# A nanobody interface on a phage capsid protein

A valine on one of the target's helices is the landmark of this site, with side chains from both the loops and the framework of the starting nanobody gathered around it. The target is a phage capsid protein from Loigolactobacillus, possibly a single domain of it. All structures and binding effects described here are inferred by computation, and none is measured.

Target sequence: MIKTIDQDLFDTLFKISTVLGYDTFDVRPPSSTAYPFVQIGDVHVTPRATKNVLVGSSFITIELFGDHTQRKLLSDMMGAIFMAAVNLRQLQGYRVAANISASSSRMSKDTSVPNTILWHGVIDLEYRIL

Starting nanobody (VHH): QVQLQESGGGLVQAGGSLRLSCAGSGRMTDILRTAWFRQAPGKEREFVSSIDYDGSSTVYRDSVKGRFTIARDNAANAVYLQMNSLKPEDTAVYYCAALDMITYYLYWGQGTQVTVSS

Predicted structure:
């Protein structure tokens, strides 16, 4: 069966993250899961019409989580994933190109748990179907 | 450009062992990590194990830890997966994948069938 673009994009980024050696999940894992880890988020497709061709963009968010000792490690992981994602041109069934100017990465401290500091990374990516 | 060829699959009884090989050719010096994935009929391809270019970092899926061992031989441009204590749920086509360290392109082999009978 031919995958949809959103499934193919999700699967491809998931595989890349796992090959990079990262503990990777499609949903938020159990609270007992060791840091650091990566969560590949849902793909969102937004159609755009042109004069003669209907085209679309696919958006995906990737989240990373680390404990208080892992800021540098998480930053390195985000860099590796972002580089892989922006260079990605070929999925299993689709050709794509990242829109780098519409893509971003950020890291923030999460202090919502008392006496605990966690690092949270977010990568937002936009792809065009070619 | 990298080409990958898997071998070593076959039919084995539960509790048995197999050793898979992934032979690479082309620009193998540009490969950051090599990985094994597997795909059972009607299921998605799933991660099994990976090893970095110098062998210092290995990762295993939880269900194979202690039973499978990944290793590399740089002189032969090969990566191996030693599979011990095989179970029927290990039955799948096993694929080798290689991640380019510059472009992050993921090269794939053609796969080798592993069948574990009870």
């Amino acid at each position: 069966m031919i995958k949809t673009i959103d499934q193919d994009l999700f699967d491809t980024l998931f595989k890349i993250s796992t090959v990079l050696g990262y503990d990777t999940f499609d949903v938020r894992p159990p609270s007992s899961t060791a840091y650091p880890f990566v969560q590949i988020g849902d793909v969102h497709v937004t159609p755009r019409a042109t004069k003669n061709v209907l085209v679309g963009s696919s958006f995906i968010t990737i989240e990373l989580f680390g404990d208080h000792t892992q800021r540098k490690l998480l930053s390195d992981m985000m860099g590796a994933i972002f580089m892989a994602a922006v260079n990605l041109r070929q999925l299993q069934g689709y050709r794509v190109a990242a829109n780098i100017s519409a893509s971003s990465s950020r890291m923030s401290k999460d202090t919502s748990v008392p006496n605990t500091i966690l690092w949270h990374g977010v990568i937002d990516l936009e792809y065009r179907i070619l | 450009q990298v080409q990958l060829q898997e071998s070593g699959g076959g039919l084995v009884q539960a509790g048995g062992s197999l050793r898979l090989s992934c032979a690479g050719s082309g620009r193998m010096t540009d490969i950051l990590r090599t990985a094994w994935f597997r795909q059972a009929p009607g299921k998605e391809r799933e991660f099994v194990s990976s090893i970095d270019y110098d062998g210092s970092s290995t990762v295993y899926r939880d269900s194979v830890k202690g039973r499978f061992t990944i290793a590399r031989d740089n002189a032969a441009n090969a990566v191996y997966l030693q599979m011990n204590s095989l179970k029927p749920e290990d039955t799948a086509v096993y694929y080798c994948a290689a991640l380019d360290m510059i472009t992050y392109y993921l090269y794939w082999g053609q796969g080798t069938q592993v069948t574990v009978s009870s």

That valine is target Val19. Numbering runs sequentially along each chain and follows no antibody scheme. Each step mutates the nanobody and compares the variant with the parent sequence, the best design up to that point.

## CDR1 and CDR3 around target Val19 and Leu20

Step 1 puts leucine in place of Arg33, a CDR1 residue that lies against target Val19 and Leu20 and hydrogen-bonds to the Val19 backbone. Against the parent sequence, the variant loses heavily on predicted affinity. No reliable bound structure emerges. Leucine keeps the hydrocarbon character but probably lacks the reach and polar tip this position uses.

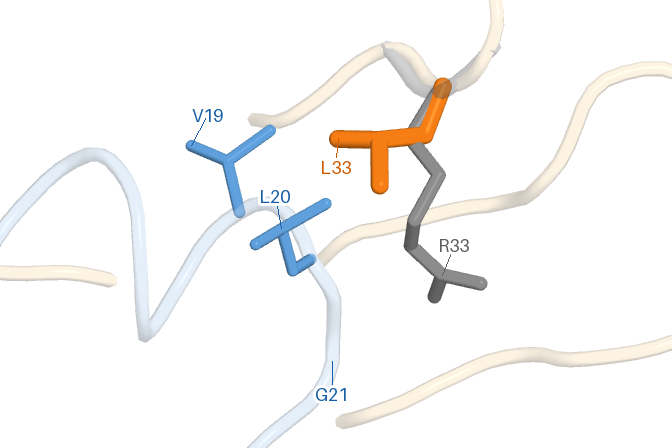
Leucine in place of Arg33, overlaid on the parent's pose near target Val19, Leu20 and Gly21, with the old side chain gray, the new one orange and target residues blue. Here and below, any dashes link polar atoms that lie close in one sampled model; the text goes by what most predictions agree on, which may be fewer bonds.

Step 2 changes CDR3, with arginine in place of Leu99 and serines in place of Ile102 and Thr103. Leu99 rests on target Val19 and Leu20, while the other two only graze Asn87. The variant is predicted to be a far worse binder, and its placement is uncertain. A charge on the hydrophobic patch is a plausible cause, though the three effects cannot be separated.

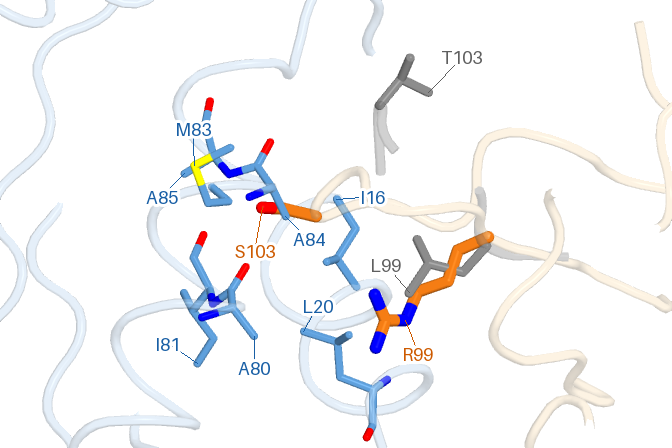
Arginine at 99 and serine at 103, overlaid on the parent's pose near target Ile16, Leu20, Met83 and Ala84.

Step 3 combines tyrosine in place of Arg33, leucine in place of Ala35 and threonine in place of Ser50. Arg33 has the contacts described above, Ala35 in CDR1 touches target Val19, and Ser50 in CDR2 brushes Thr18, Val19 and Gly21. The combination sharply weakens predicted binding and yields no dependable pose. Crowding around Val19 or loss of the arginine's hydrogen bond could be responsible.

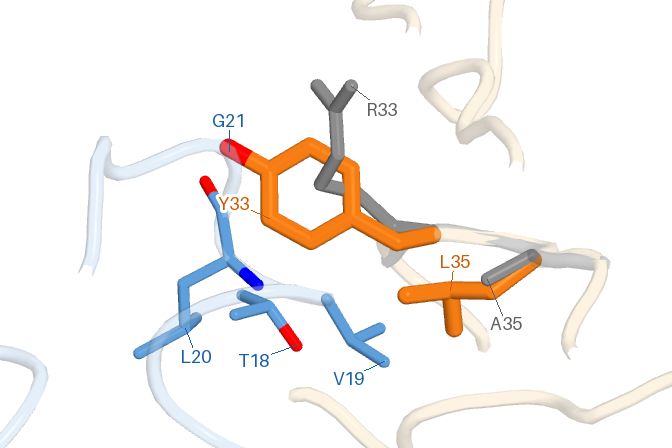
Tyrosine at 33 and leucine at 35, overlaid on the parent's pose beside target Thr18, Val19, Leu20 and Gly21.

## CDR3 and position 50 of CDR2

Step 4 puts leucine in place of Tyr105, which leans on target Gln90. The predicted binding outcome is a wash, and the parent sequence stays. Leu105 only skims target Asn87 and Arg89. Nanobody Thr103 gains a backbone hydrogen bond to Asn87 and Tyr104 reaches target Ala80, while Leu99 loses Val19. The ring at 105 appears dispensable.

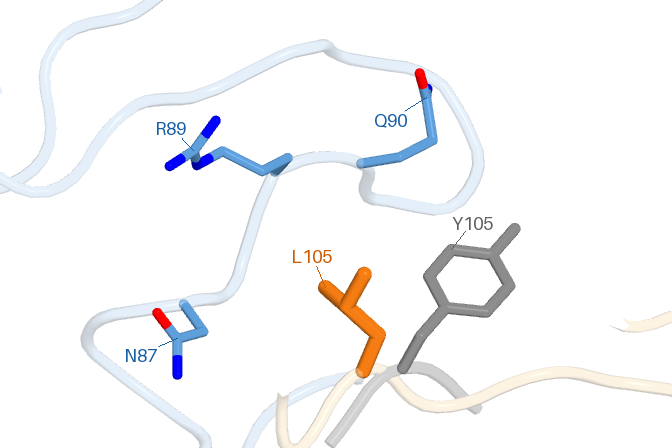
Leucine in place of Tyr105, with target Asn87, Arg89 and Gln90.

Step 5 tests threonine in place of Ser50 alone, where the serine makes only glancing contact with target Thr18, Val19 and Gly21. Relative to the parent sequence, the modelled interaction is stronger, and the mutation is carried forward. Thr50 both hydrogen-bonds to the Val19 backbone and packs against that residue. Its extra methyl group likely fills a small gap and steadies the hydroxyl. This substitution alone is therefore unlikely to explain step 3.

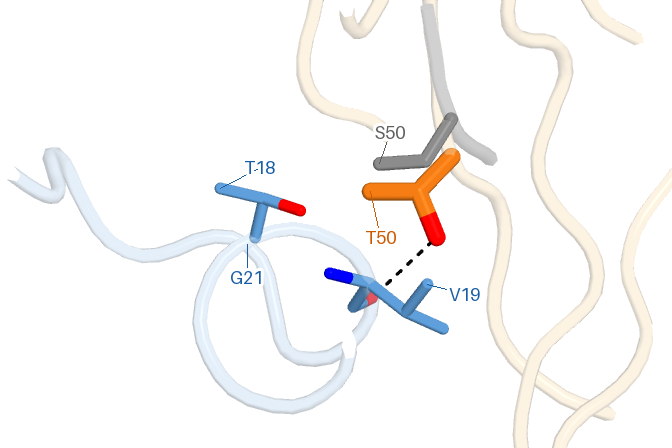
Threonine in place of Ser50, with target Thr18, Val19 and Gly21.

Step 6 puts tyrosine in place of Leu106, another CDR3 residue in contact with target Val19. Predicted binding is down by a wide margin, with no trustworthy pose. The space beside the target helix may admit a leucine but not a long, rigid ring.

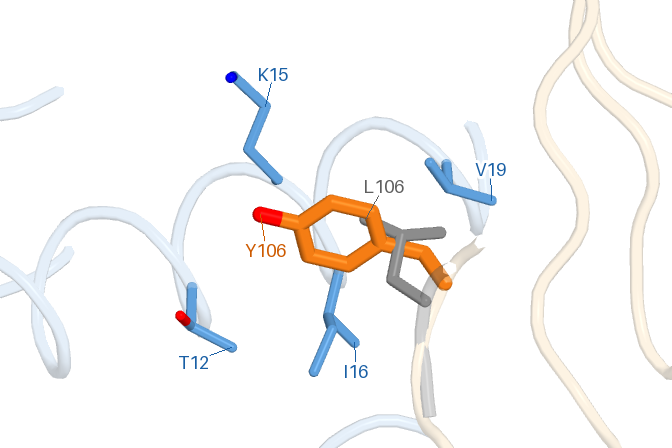
Tyrosine in place of Leu106, with target Thr12, Lys15, Ile16 and Val19.

Step 7 introduces tyrosine in place of Thr50, phenylalanine in place of Thr103 and aspartate in place of Leu106. Thr50 and Leu106 both engage target Val19, and Thr103 grazes Asn87. The variant loses badly on computed affinity and has no well-defined binding mode. Bulk at 50 and charge at 106 could each disturb the packing around Val19, but neither is isolated here.

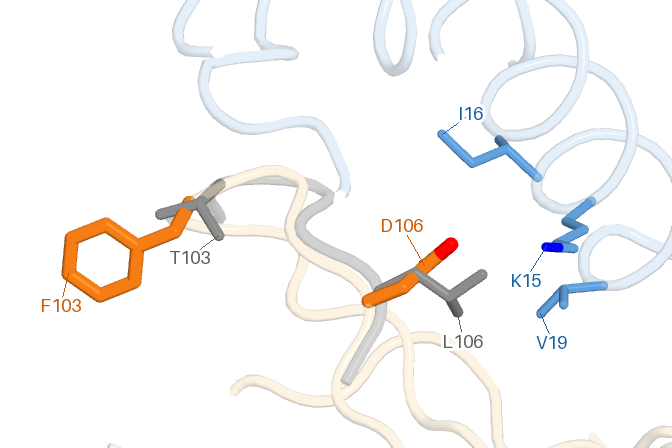
Aspartate at 106 and phenylalanine at 103, overlaid on the parent's pose, with target Lys15, Ile16 and Val19.

Step 8 uses alanine in place of Thr50, tyrosine in place of Leu99 and serine in place of Tyr105. The old residues contact target Val19, Leu20 and Gln90, respectively. This variant is expected to be a much worse binder than the parent sequence, and it cannot be placed with confidence. Alanine cannot make the threonine's hydrogen bond and tyrosine may overfill position 99, although their shares of the loss are unknown.

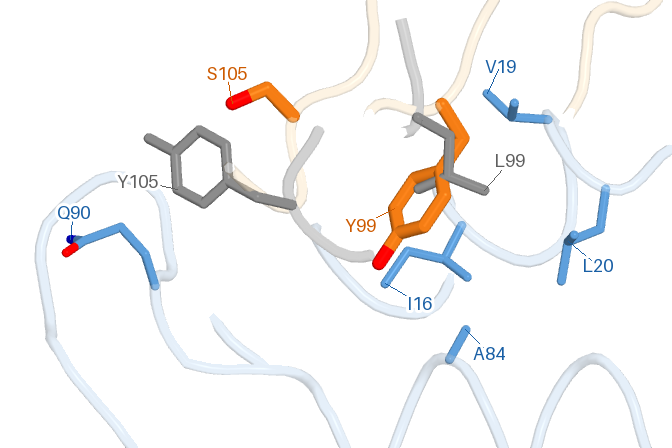
Tyrosine at 99 and serine at 105, with target Ile16, Val19, Leu20, Ala84 and Gln90.

## The region near target Asn87

Step 9 brings lysine in place of Asp52, arginine in place of Met101 and leucine in place of Tyr105. Asp52 in CDR2 and Met101 in CDR3 have no persistent target contact, and Tyr105 leans on target Gln90. The set improves predicted binding, and all three mutations enter the parent sequence.

Lys52 and Arg101 also make no lasting contact, and Leu105 skims target Asn87, Leu88 and Arg89. Nanobody Arg33 moves its hydrogen bond from the backbone of Val19 to that of Leu20. The Thr103 bond to Asn87 and the Tyr104 contact with Ala80 reappear, but both came without benefit in step 4. The contacts do not clearly explain the gain, and no single mutation can be credited.

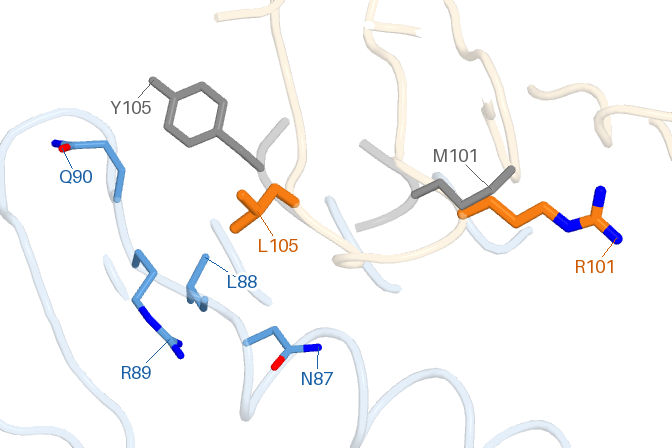
Leucine at 105 and arginine at 101, with target Asn87, Leu88, Arg89 and Gln90.

Step 10 puts glutamine in place of Tyr104, which covers Ala80, Met83 and Ala84 on a second target helix. The predicted outcome is a large loss. Gln104 touches Met83, Ala84 and Asn87 but not Ala80. Nanobody Thr50 also stops packing on Val19, and Thr103 loses its bond to Asn87. A flexible amide is probably a poor substitute for a broad ring on this nonpolar surface.

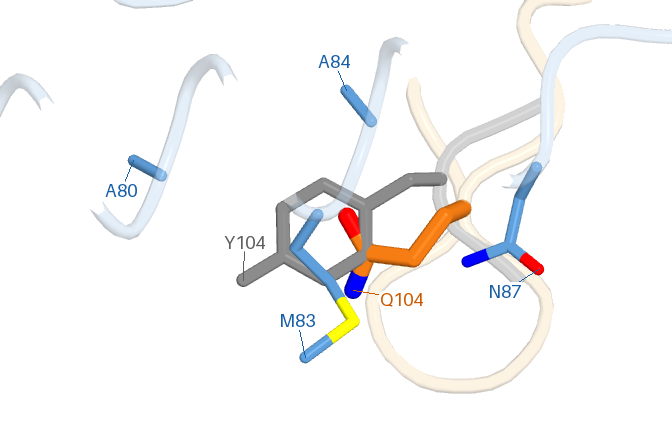
Glutamine in place of Tyr104, with target Ala80, Met83, Ala84 and Asn87.

Step 11 puts glutamine in place of Leu105, which lightly touches target Asn87, Leu88 and Arg89. The modelled interaction is neither stronger nor weaker, so leucine stays. Gln105 hydrogen-bonds to the Asn87 backbone, while Thr103 loses its own bond to Asn87 and Tyr104 loses Ala80. One polar contact seems to be traded for another at a tolerant edge of the interface.

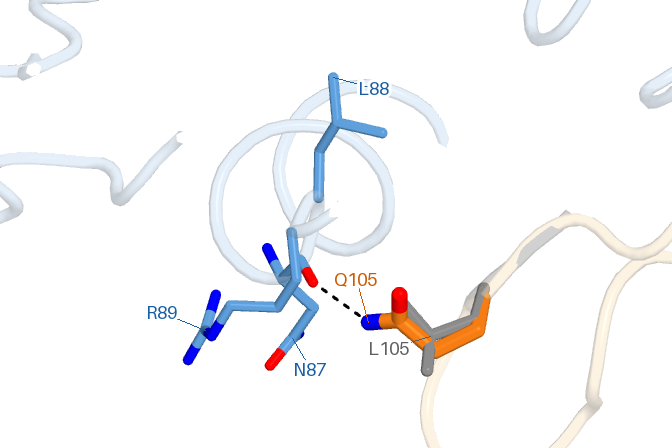
Glutamine in place of Leu105, with target Asn87, Leu88 and Arg89.

## Position 50 and the backbone of target Val19

Step 12 puts valine in place of Thr50, which packs against target Val19 and hydrogen-bonds to its backbone. Predicted binding falls steeply. Val50 keeps the packing but cannot form the bond, and nanobody Val59 loses contact with target Gly21. Valine and threonine have nearly the same shape, so the comparison points to the hydroxyl as the important feature.

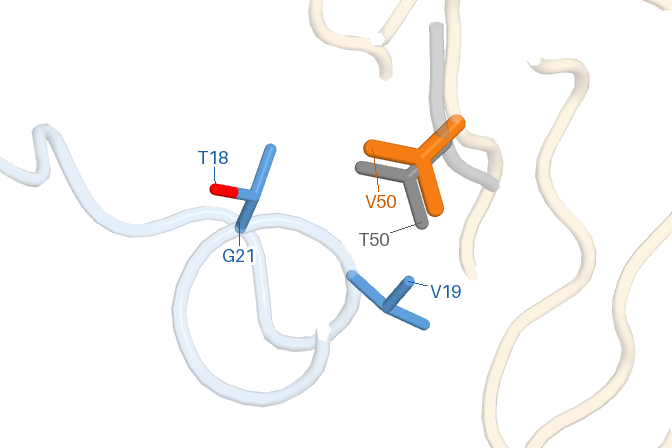
Valine in place of Thr50, with target Thr18, Val19 and Gly21.

Step 13 tries aspartate in place of Thr50, with its two links to target Val19. The variant trails the parent sequence by far on predicted affinity, and no reliable pose is found. Polarity alone seems insufficient: a carboxylate normally cannot donate a hydrogen bond to a backbone carbonyl and is costly to bury.

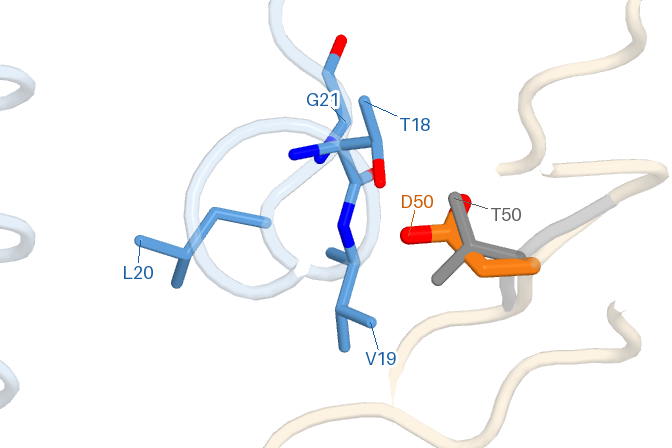
Aspartate in place of Thr50, overlaid on the parent's pose near target Thr18, Val19, Leu20 and Gly21.

Step 14 puts methionine in place of the same Val19-bound Thr50. The variant is computed to be a far worse binder, with an uncertain position on the target. Methionine has no hydroxyl and is probably too long for the space.

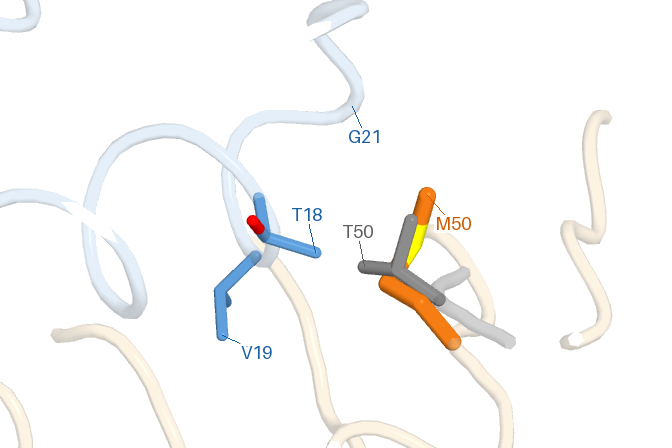
Methionine in place of Thr50, with target Thr18, Val19 and Gly21.

## The CDR loops around target Leu20

Step 15 puts phenylalanine in place of Arg33, which now lies against target Val19 and Leu20 and hydrogen-bonds to the Leu20 backbone. The mutation weakens predicted binding. Phe33 retains both packing contacts but not the bond. Together with step 1, this suggests that nonpolar contact does only part of the arginine's job.

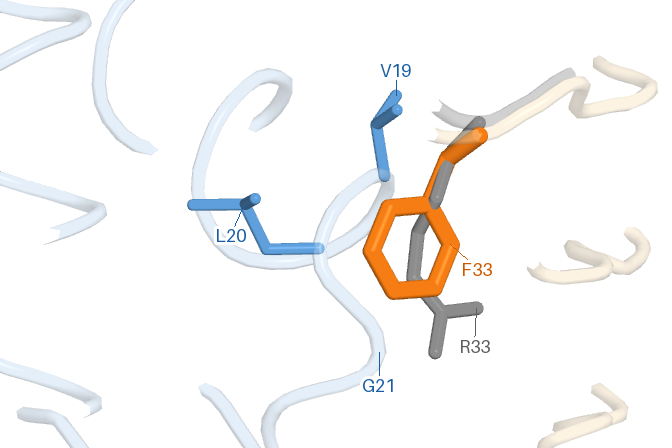
Phenylalanine in place of Arg33, with target Val19, Leu20 and Gly21.

Step 16 combines isoleucine in place of Leu32, serine in place of Thr50 and valine in place of Tyr104. Leu32 in CDR1 grazes target Leu20, Thr50 binds Val19, and Tyr104 covers Ala80, Met83 and Ala84. The computed outcome is a heavy loss, without a dependable pose. Reversing step 5 and removing the ring examined in step 10 probably both contribute, while the effect at 32 is unknown.

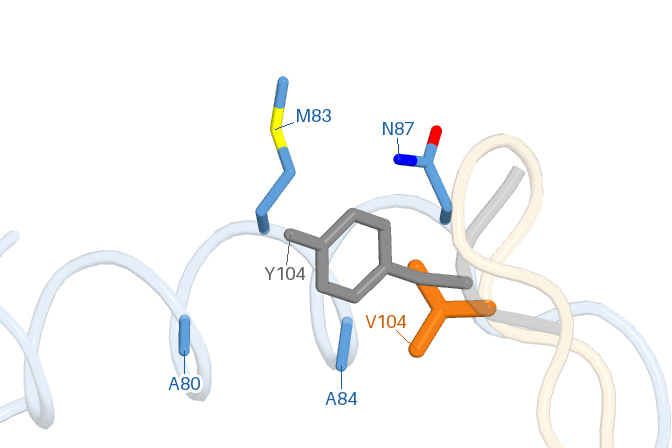
Valine in place of Tyr104, with target Ala80, Met83, Ala84 and Asn87.

Step 17 puts isoleucine in place of Leu99, which rests on target Val19 and Leu20. Relative to the parent sequence, the predicted interaction is stronger, and the mutation is kept. Ile99 touches the same two residues, while nanobody Leu105 settles onto target Asn87 and Leu106 leaves Val19. Moving the branch closer to the backbone may seat CDR3 better, though the contacts alone do not establish this.

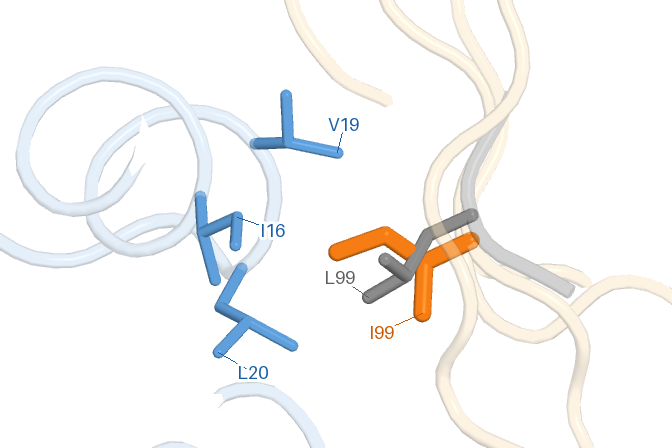
Isoleucine in place of Leu99, with target Ile16, Val19 and Leu20.

Step 18 puts asparagine in place of Asp30, a CDR1 residue with no stable target contact. Predicted binding is flat, and the parent sequence stays. Asn30 makes no lasting contact either, so the charge here appears to matter little.

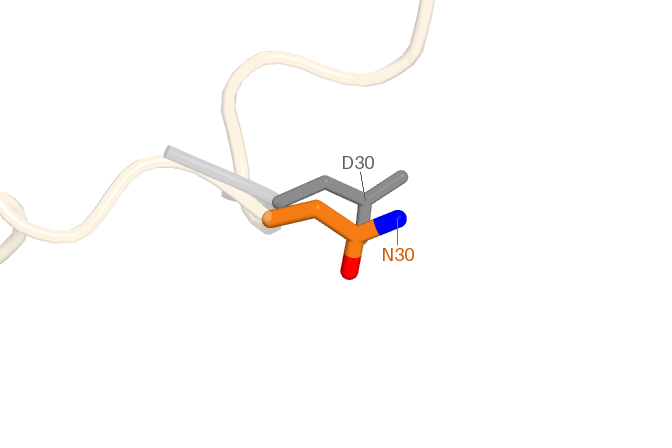
Asparagine in place of Asp30, with no target residue close enough to be drawn.

## The resulting complex

The best design is the one from step 17, which carries Thr50, Lys52, Ile99, Arg101 and Leu105. It is predicted to bind far better than the starting nanobody, and its interface is modelled with confidence.

Final sequence: QVQLQESGGGLVQAGGSLRLSCAGSGRMTDILRTAWFRQAPGKEREFVSTIKYDGSSTVYRDSVKGRFTIARDNAANAVYLQMNSLKPEDTAVYYCAAIDRITYLLYWGQGTQVTVSS

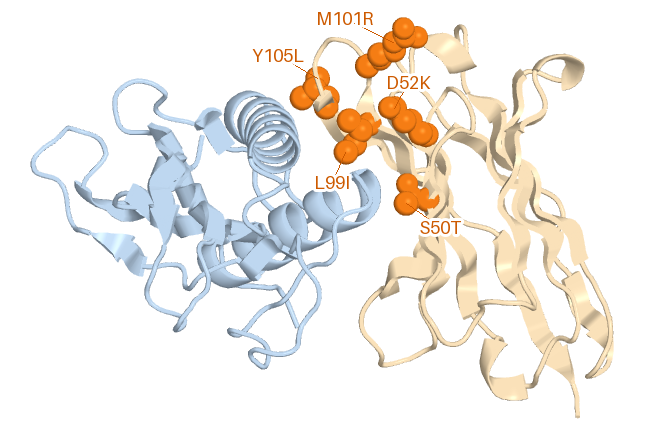
The whole final complex, with the target pale blue, the nanobody pale orange and the side chains that differ from the start as orange spheres.

## What the target asks of a binder

The predictions favor close nonpolar packing around target Val19 and Leu20, combined with hydrogen bonds to their backbone. Nanobody position 50 does best with threonine, which is small and supplies both a hydroxyl and a methyl group. Position 33 favors arginine for its long stem and polar tip, and position 99 favors isoleucine over leucine. A tyrosine at 104 suits target Ala80, Met83 and Ala84, and leucine at 106, finally resting on target Ile16, is preferred to tyrosine.

Several nanobody residues support this core but are never tested alone. Ala35 touches target Val19, Phe37 meets Lys15 and Val19, Trp108 meets Lys15, Phe47 meets Thr18, and Val59 meets Gly21. Nanobody Glu44 forms a salt bridge with target Lys3, although it also sits near the like-charged Asp11.

The predictions argue against removing the hydroxyl at 50, replacing Arg33 with a purely nonpolar residue, giving up the ring at 104, and adding bulk or new charge right beside target Val19. There is more freedom at the margins, where position 105 accepts tyrosine, leucine or glutamine and position 30 accepts aspartate or asparagine.